Biochemist: What are the two sequences?

Structural biologist: The target is a glutathione transferase from Pseudomonadota: MSIVLHHLEYSRSTRIIWLLEELGTPYEMVRHQRDPQTFRAPPALKDVHPLSKAPTVIIDGHCMVESGAIIEYLIERYGSDTLAPANAKDRPAYLEWLHFAEGTMSSPIIFTALAPRFGGLGPMLGGFLGAEVVKLLDHVEAAVTGPEFLVGDRLSGADIHMAYLLEVASASKLLENRPALAAYLQRLRDRPAYAKSIELGGPMIFAAMGG

The starting design is a 65-residue minibinder: MSERYTEEEIIRALMRLASEAKSLGPDDREEILEQVEEITDYGDPEEAREILRTVFPIFDYIEDF

Here is the predicted structure of the unmutated complex.
Amino acid sequence: MSIVLHHLEYSRSTRIIWLLEELGTPYEMVRHQRDPQTFRAPPALKDVHPLSKAPTVIIDGHCMVESGAIIEYLIERYGSDTLAPANAKDRPAYLEWLHFAEGTMSSPIIFTALAPRFGGLGPMLGGFLGAEVVKLLDHVEAAVTGPEFLVGDRLSGADIHMAYLLEVASASKLLENRPALAAYLQRLRDRPAYAKSIELGGPMIFAAMGG
Amino acid sequence: MSERYTEEEIIRALMRLASEAKSLGPDDREEILEQVEEITDYGDPEEAREILRTVFPIFDYIEDF
Repeated sequence: MSIVLHHLEYSRSTRIIWLLEELGTPYEMVRHQRDPQTFRAPPALKDVHPLSKAPTVIIDGHCMVESGAIIEYLIERYGSDTLAPANAKDRPAYLEWLHFAEGTMSSPIIFTALAPRFGGLGPMLGGFLGAEVVKLLDHVEAAVTGPEFLVGDRLSGADIHMAYLLEVASASKLLENRPALAAYLQRLRDRPAYAKSIELGGPMIFAAMGG
Repeated sequence: MSERYTEEEIIRALMRLASEAKSLGPDDREEILEQVEEITDYGDPEEAREILRTVFPIFDYIEDF
């Protein structure tokens, strides 16, 4: 039984470090650094997976990409008692939130965070994306106004998938007027496995990403 | 019943197109820019091209994060 995580600094792959630390399963990490000039993923990632993506995880020799799929698979295999919803009635909401992170929220959030580095978006595209970001953050905030986690009464893979995007949003100053989201993110940051993931893999967000 | 798209729907279509076109070479991206009139009911095709030119480089980066 083997798990090898290919980790790229300042990327979605930080989700998988945190997941594996919450699970307590043994794993090996191969660390990749970004090109210092272009800040792009290094060529060596192409040798791991044809799409050159992070995270890439090798599980018993099977090379797997897509952070949502990796999280879902590892939890089903190693963490169904701890990181999946305790109540079966919560499974639809769990799957919806788990897949919402990359299926709906990721592009508007990360795109907005990167736009200043490319001269901004102009009024039409900027107006459209700004409205989308507000709707998406309102949706997440409603879910954690009162409840401590996205689904049920405990941490799940849905929270683990979401946290990276809230770190991007935080670094882009999108959480300044959203106290429930800020408190939610801080609850996640306060977990020992979260702190360990930063120690092992570095910060989730490159500071210059927001500016 | 309308075959026309709202401004929001057109922007979403252009964003999806740009996302699907990431990692394509310059010739393939140029073909997309040339064909934008066929996929948009928006009144100014050059405005649609400018949106695509703005978003293409950002989508090249987004998958690295």

Nothing here is measured in a lab: the structures are computed, and each effect is judged by how a prediction model rates the interface.

Biochemist: What does the site look like?

Structural biologist: The target offers a hydrophobic, mostly helical surface that includes F111, L114, F118, M124, L125 and F128, with charged residues such as R12, R34, R40 and E132 around it. The binder meets it with helices 1 and 3 and its C-terminal residue. Both chains have an R12, so I'll specify which I mean.

Biochemist: The first step changes the binder's E7 to serine. What does E7S do?

Structural biologist: It is predicted to be neutral. E7, in helix 1, rests against the target's M124, whereas the shorter serine makes no lasting contact. That touch seems dispensable, and the starting design remains the running best.

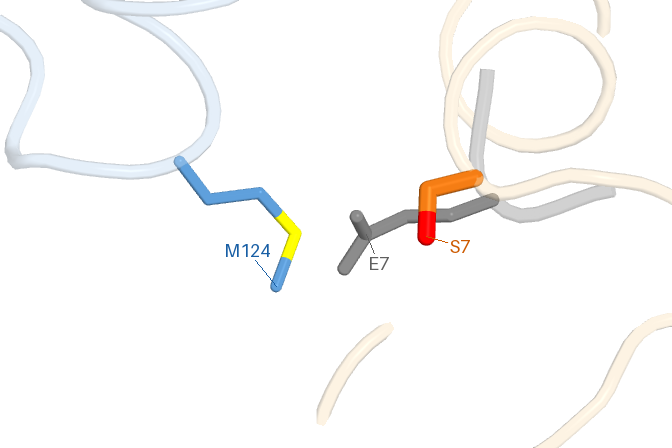
The binder's E7S change beside the target's M124, with the old side chain gray, the new one orange and target residues blue. Throughout, dashed lines are the polar contacts of just the one model drawn; the discussion ignores those that don't recur across predictions.

Biochemist: What about T54I with Y61F, both in helix 3?

Structural biologist: The pair ranks about the same and is not kept. T54 only grazes the target, while isoleucine settles against its L121 and L125. F61 loses the tyrosine's hydrogen bond to the backbone of target T38, stays against R40 and F118, and adds F39, L114 and R117. Meanwhile the binder's I62 loses its backbone hydrogen bond to target R12 and its contact with S107, so gains and losses may cancel.

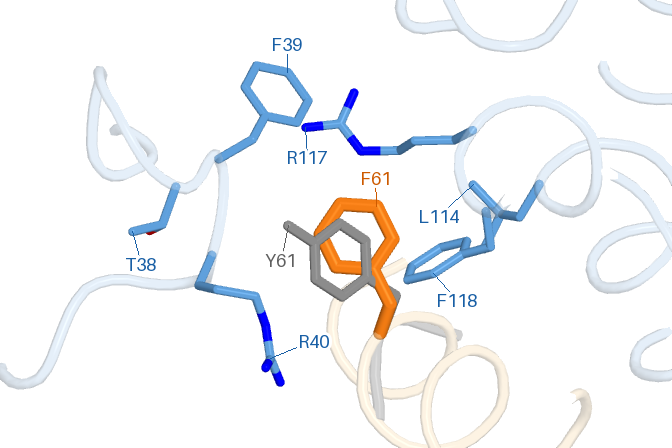
Y61F with target residues T38, F39, R40, L114, R117 and F118.

Biochemist: And E8D, D60K and F65W together?

Structural biologist: That design is less likely to bind, by the model, and is set aside. Originally E8 lies against the target's F128, the backbone of D60 hydrogen-bonds to target R40, and F65 sits among target R34, F39, L114 and M209. The variant cannot be placed reliably, so its contacts are unknown. A lysine near R40 could be repelled, or tryptophan could be too bulky, but no single change can be blamed.

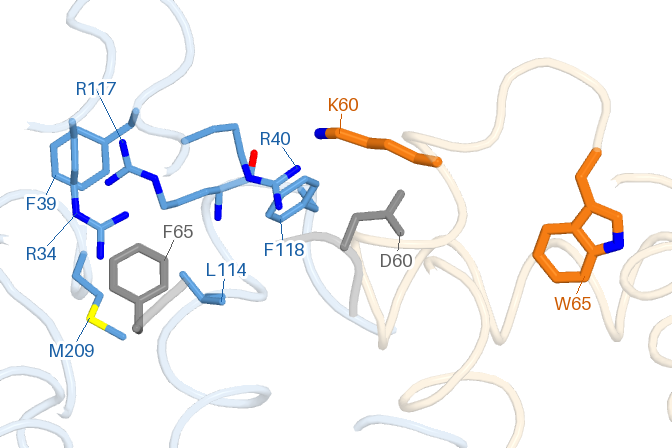
F65W and D60K, laid onto the earlier design's pose, near target R34, F39, R40, L114, R117, F118 and M209.

Biochemist: How does P57R fare?

Structural biologist: Computed binding holds steady, so proline stays. Either residue at this helix 3 position touches the target's F118, arginine presumably through its aliphatic stem. Elsewhere, some contacts form, such as the binder's M15 with target F128, and others lapse, such as its I58 with target L114.

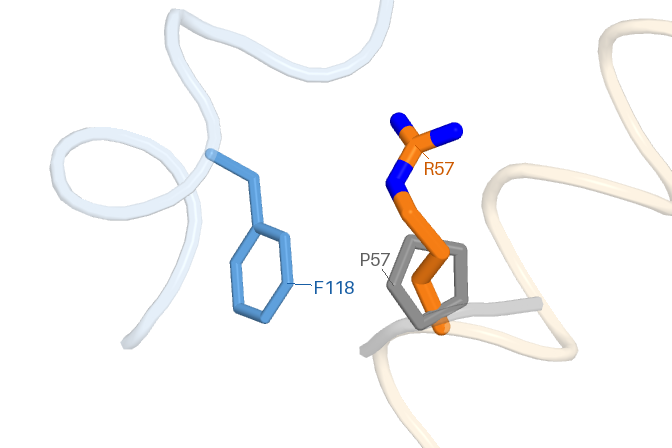
P57R next to the target's F118.

Biochemist: What happens with Y61F by itself?

Structural biologist: It ranks level with the running best and is not adopted. The ring keeps the target's R40 and F118 and gains F39 and L114, but has no hydroxyl to bond with the T38 backbone. That bond appears optional, or is offset by the extra nonpolar contact.

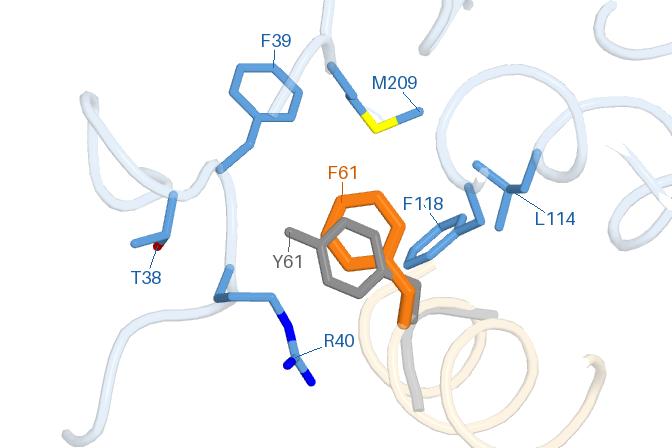
Y61F alone, with target T38, F39, R40, L114, F118 and M209.

Biochemist: Next is I58L, in helix 3.

Structural biologist: This change is predicted to boost binding, and it gives a new running best. Isoleucine contacts the target's F111, L114, A115 and F118, and leucine keeps all but A115. The binder's T54 now reaches target L125, while its V55 leaves F111. The contacts don't clearly explain the gain; leucine branches farther from the backbone, which may suit both the helix and this hollow.

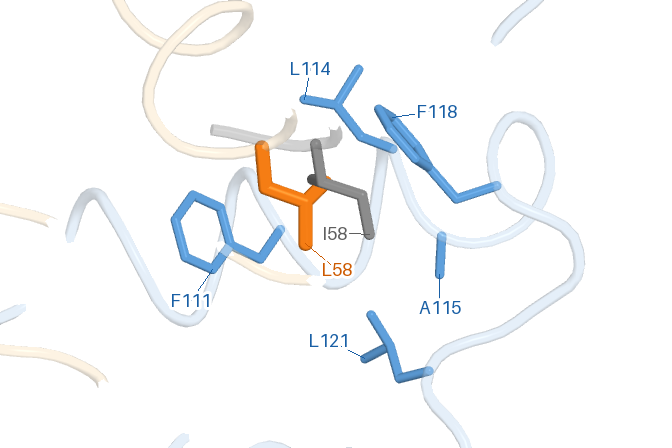
I58L among target F111, L114, A115, F118 and L121.

Biochemist: And L58F at that same position?

Structural biologist: Computed binding goes down sharply, so leucine stays. It nestles among the target's F111, L114 and F118, whereas the phenylalanine variant has no dependable binding arrangement. A broad, rigid ring may not fit there.

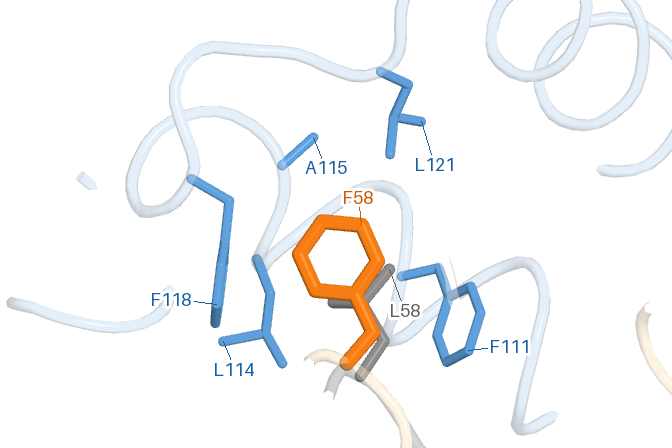
L58F with target F111, L114, A115, F118 and L121.

Biochemist: What does E8H do in helix 1?

Structural biologist: It is predicted to be neutral and is not carried forward. Histidine keeps the contact with the target's F128 and removes a negative charge near target E132, while the binder's Y42 loses touch with target M124. Relieving that repulsion does not seem sufficient here.

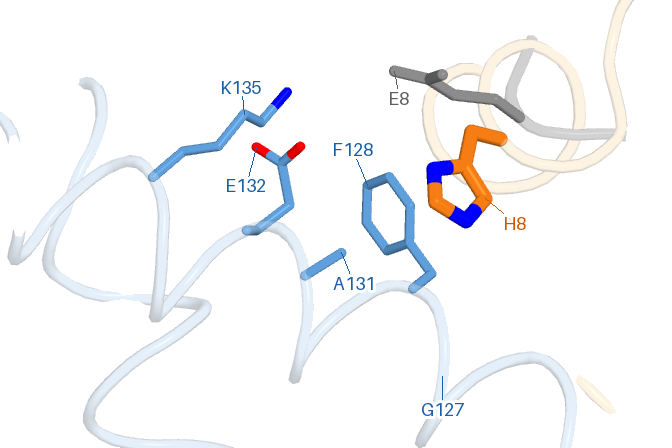
E8H near target G127, F128, A131, E132 and K135.

Biochemist: How about F59G, in helix 3?

Structural biologist: It ranks far worse and is dropped. F59 leans on the target's F111, and with glycine the model finds no convincing complex. Glycine removes the aromatic contact and tends to loosen helices, and either effect could contribute.

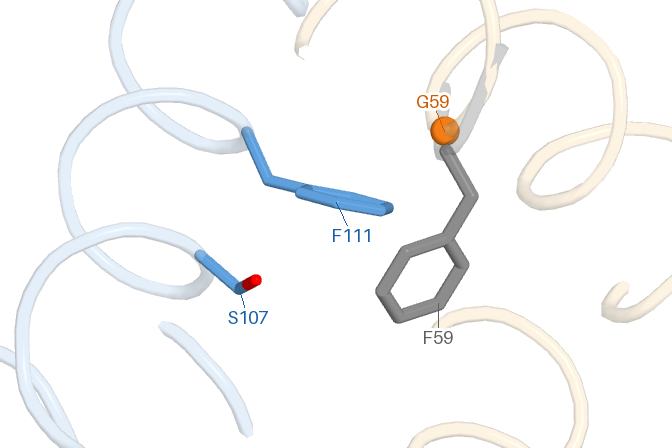
F59G beside the target's S107 and F111.

Biochemist: The next step combines the binder's R12F with F65W.

Structural biologist: The pair is predicted to diminish binding greatly, leaving the running best as it is. The binder's R12 lies against target F128 and forms a salt bridge with E132, although K135 is close. F65 contacts target R34, F39 and L114, and its backbone hydrogen-bonds to target R12 and Y164. The variant's position is uncertain. Phenylalanine cannot make the salt bridge, and tryptophan may crowd the C-terminal site, but F65W has only appeared with other changes.

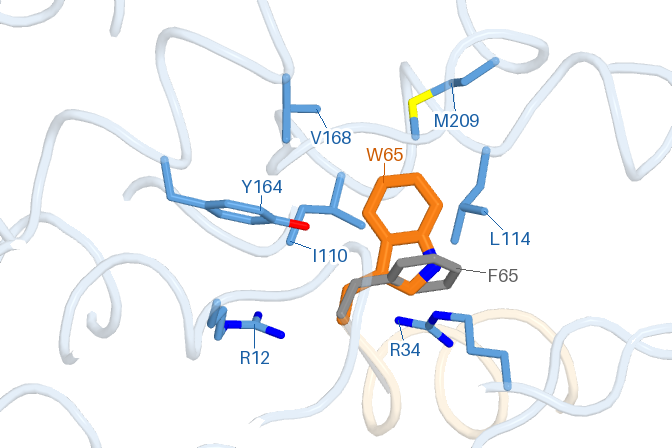
F65W with the target's R12, R34, I110, L114, Y164, V168 and M209.

Biochemist: What about E8D paired with I62A?

Structural biologist: Computed binding goes up, and both changes enter the running best. D8 still touches the target's F128, but its shorter side chain no longer brings a negative charge close to E132. In helix 3, A62 keeps the backbone hydrogen bond to target R12 and the contact with F111, giving up S107 and I110. Less repulsion or less crowding might help, though E8H removed the charge without a gain. Neither change can take the credit alone.

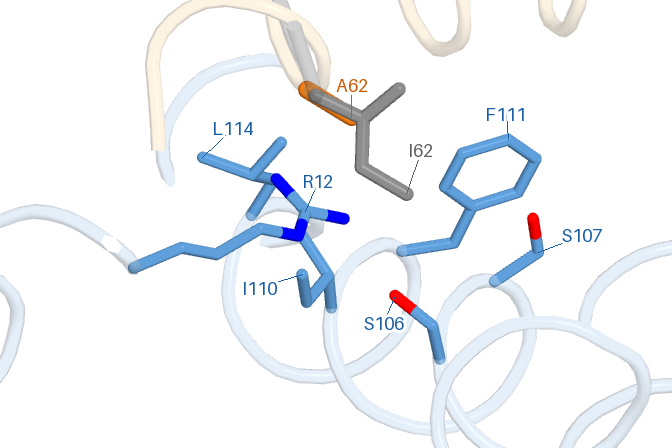
I62A near the target's R12, S106, S107, I110, F111 and L114.

Biochemist: And V55L, also in helix 3?

Structural biologist: That is predicted to be beneficial, so the running best now includes L55. Valine and leucine both contact the target's L125, so no new partner accounts for the result. Leucine's longer reach and greater preference for helices are plausible reasons.

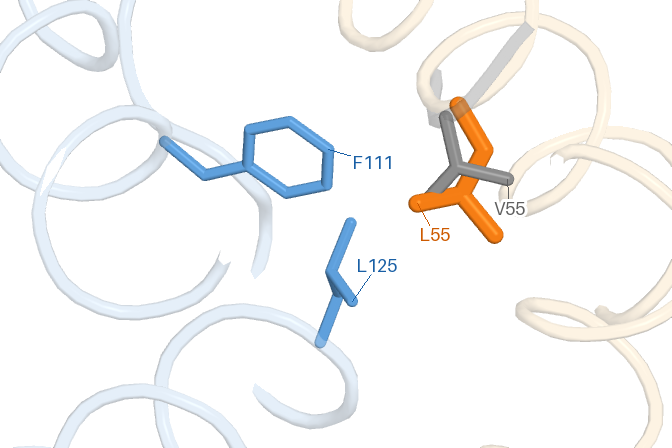
V55L beside target F111 and L125.

Biochemist: What does its neighbor do with T54L?

Structural biologist: The ranking is essentially unchanged, and threonine stays. T54 touches the target's L125; leucine adds L121, and the binder's F65 regains target L114. As in the step containing T54I, more hydrophobic contact here brings no evident advantage.

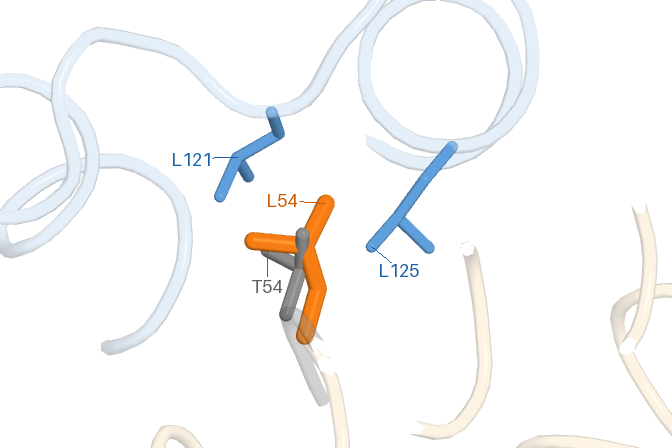
T54L with target L121 and L125.

Biochemist: Now the binder's R12I, E47I and D64W, all at once.

Structural biologist: This design is much less likely to bind, by the model, and is discarded. Before the changes, the binder's R12 pairs with target E132, and E47 touches target M124. D64, at the end of helix 3, forms a salt bridge with target R40 and hydrogen bonds involving R34 and A41. No trustworthy arrangement emerges afterward. Losing both salt bridges is a reasonable suspect, but the three effects cannot be separated.

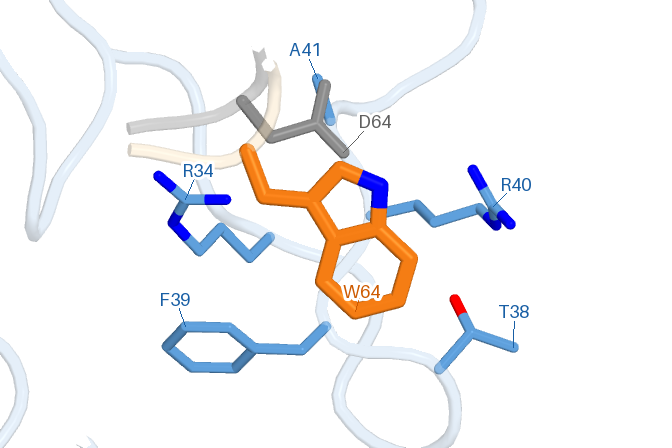
D64W among target R34, T38, F39, R40 and A41.

Biochemist: How does L58M turn out?

Structural biologist: It is predicted to be strongly deleterious, so L58 is retained. Leucine at this stage touches the target's F111, L114, F118 and L121, while the methionine variant cannot be docked with confidence. Methionine is hydrophobic and similar in size, but unbranched and flexible. Taken with isoleucine and phenylalanine, it suggests that this hollow selects for shape.

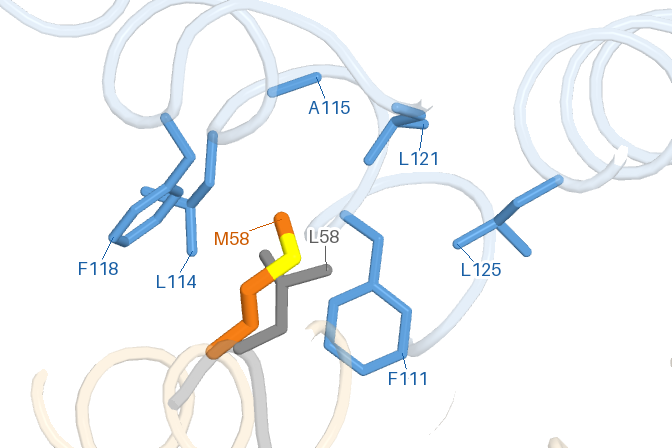
L58M with target F111, L114, A115, F118, L121 and L125.

Biochemist: What about T54L combined with P57A and F65M?

Structural biologist: Together they rank better and become the running best. L54 extends from the target's L125 to L121 and F118. A57 keeps the F118 contact and restores a backbone NH that proline lacks, which may steady helix 3. M65 preserves the backbone hydrogen bonds to target R12 and Y164, while its side chain trades R34, F39 and M209 for I110 and L114. A few contacts disappear, including the binder's Y61 hydrogen bond to target R117. Since T54L alone was predicted to be neutral, the gain probably involves one or both of the others, perhaps acting with it.

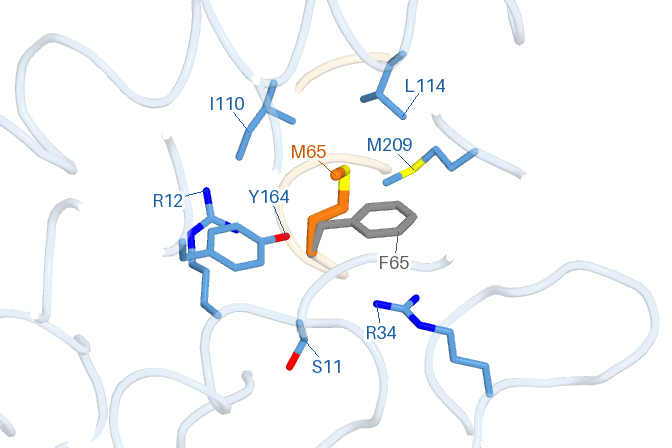
F65M near the target's S11, R12, R34, I110, L114, Y164 and M209.

Biochemist: And E34D, in helix 2?

Structural biologist: Computed binding stays about where it is, and E34 remains. Neither residue makes a persistent contact with the target, and the charge is the same, so the interface has little reason to respond.

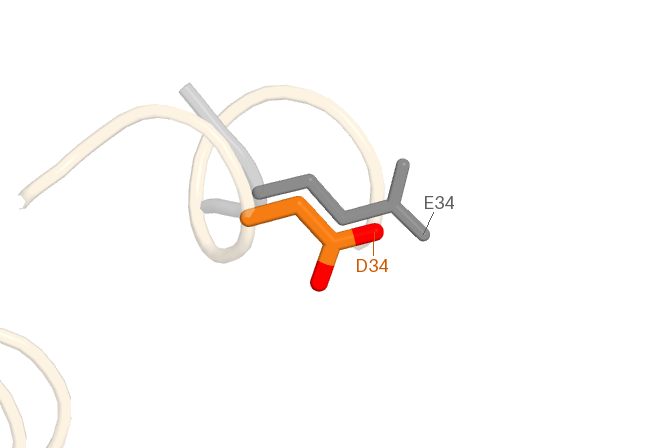
E34D, with no target residue close enough to be drawn.

Biochemist: What does I11V do in helix 1?

Structural biologist: It is predicted to be neutral, and isoleucine stays. Both side chains contact the target's M124, L125 and F128, so the extra carbon seems to matter little.

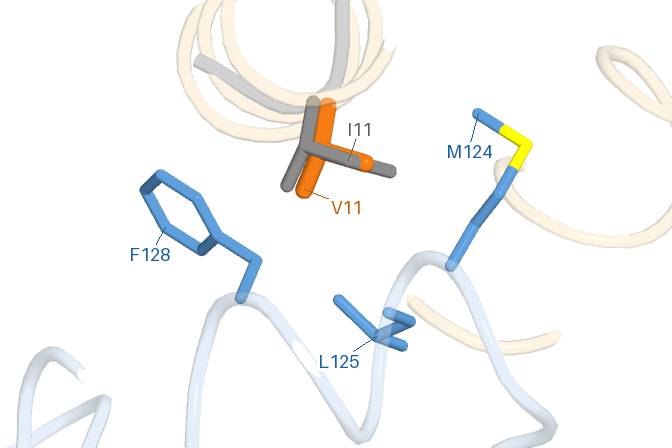
I11V against target M124, L125 and F128.

Biochemist: Which design is best overall?

Structural biologist: The one carrying E8D, T54L, V55L, P57A, I58L, I62A and F65M. It ranks far better than the start, and its predicted interface is confident: MSERYTEDEIIRALMRLASEAKSLGPDDREEILEQVEEITDYGDPEEAREILRLLFALFDYAEDM

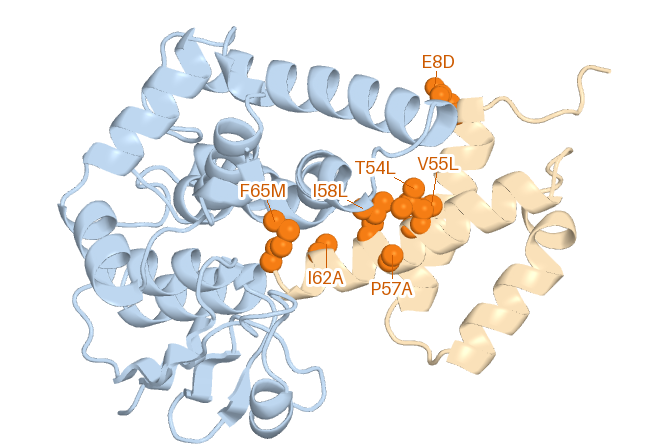
The final complex, with the target pale blue, the binder pale orange and side chains that differ from the start as orange spheres.

Biochemist: So what does this target want from a binder?

Structural biologist: The predictions favor a well-fitted hydrophobic face on helix 3. Leucine at 58 suits the hollow formed by the target's F111, L114, F118 and L121. The binder's L55 and F59 also cover target F111, and its I11 and M15 meet the surface around target F128. Leucine at 54, alanine at 57 and 62, aspartate at 8 and methionine at 65 are favored within combinations.

Around that core, the favored design has salt bridges from binder R12 to target E132, binder D64 to target R40, and binder E63 to target K53. Its C-terminal backbone hydrogen-bonds to the target's R12 and Y164. Positions 7, 11, 34 and 61 tolerate the changes tried.

The predictions argue against phenylalanine or methionine at 58 and glycine at 59. They also suggest caution with tryptophan at 65, lysine at 60, and hydrophobic replacements for the binder's R12, E47 or D64, although that evidence comes only from combined changes.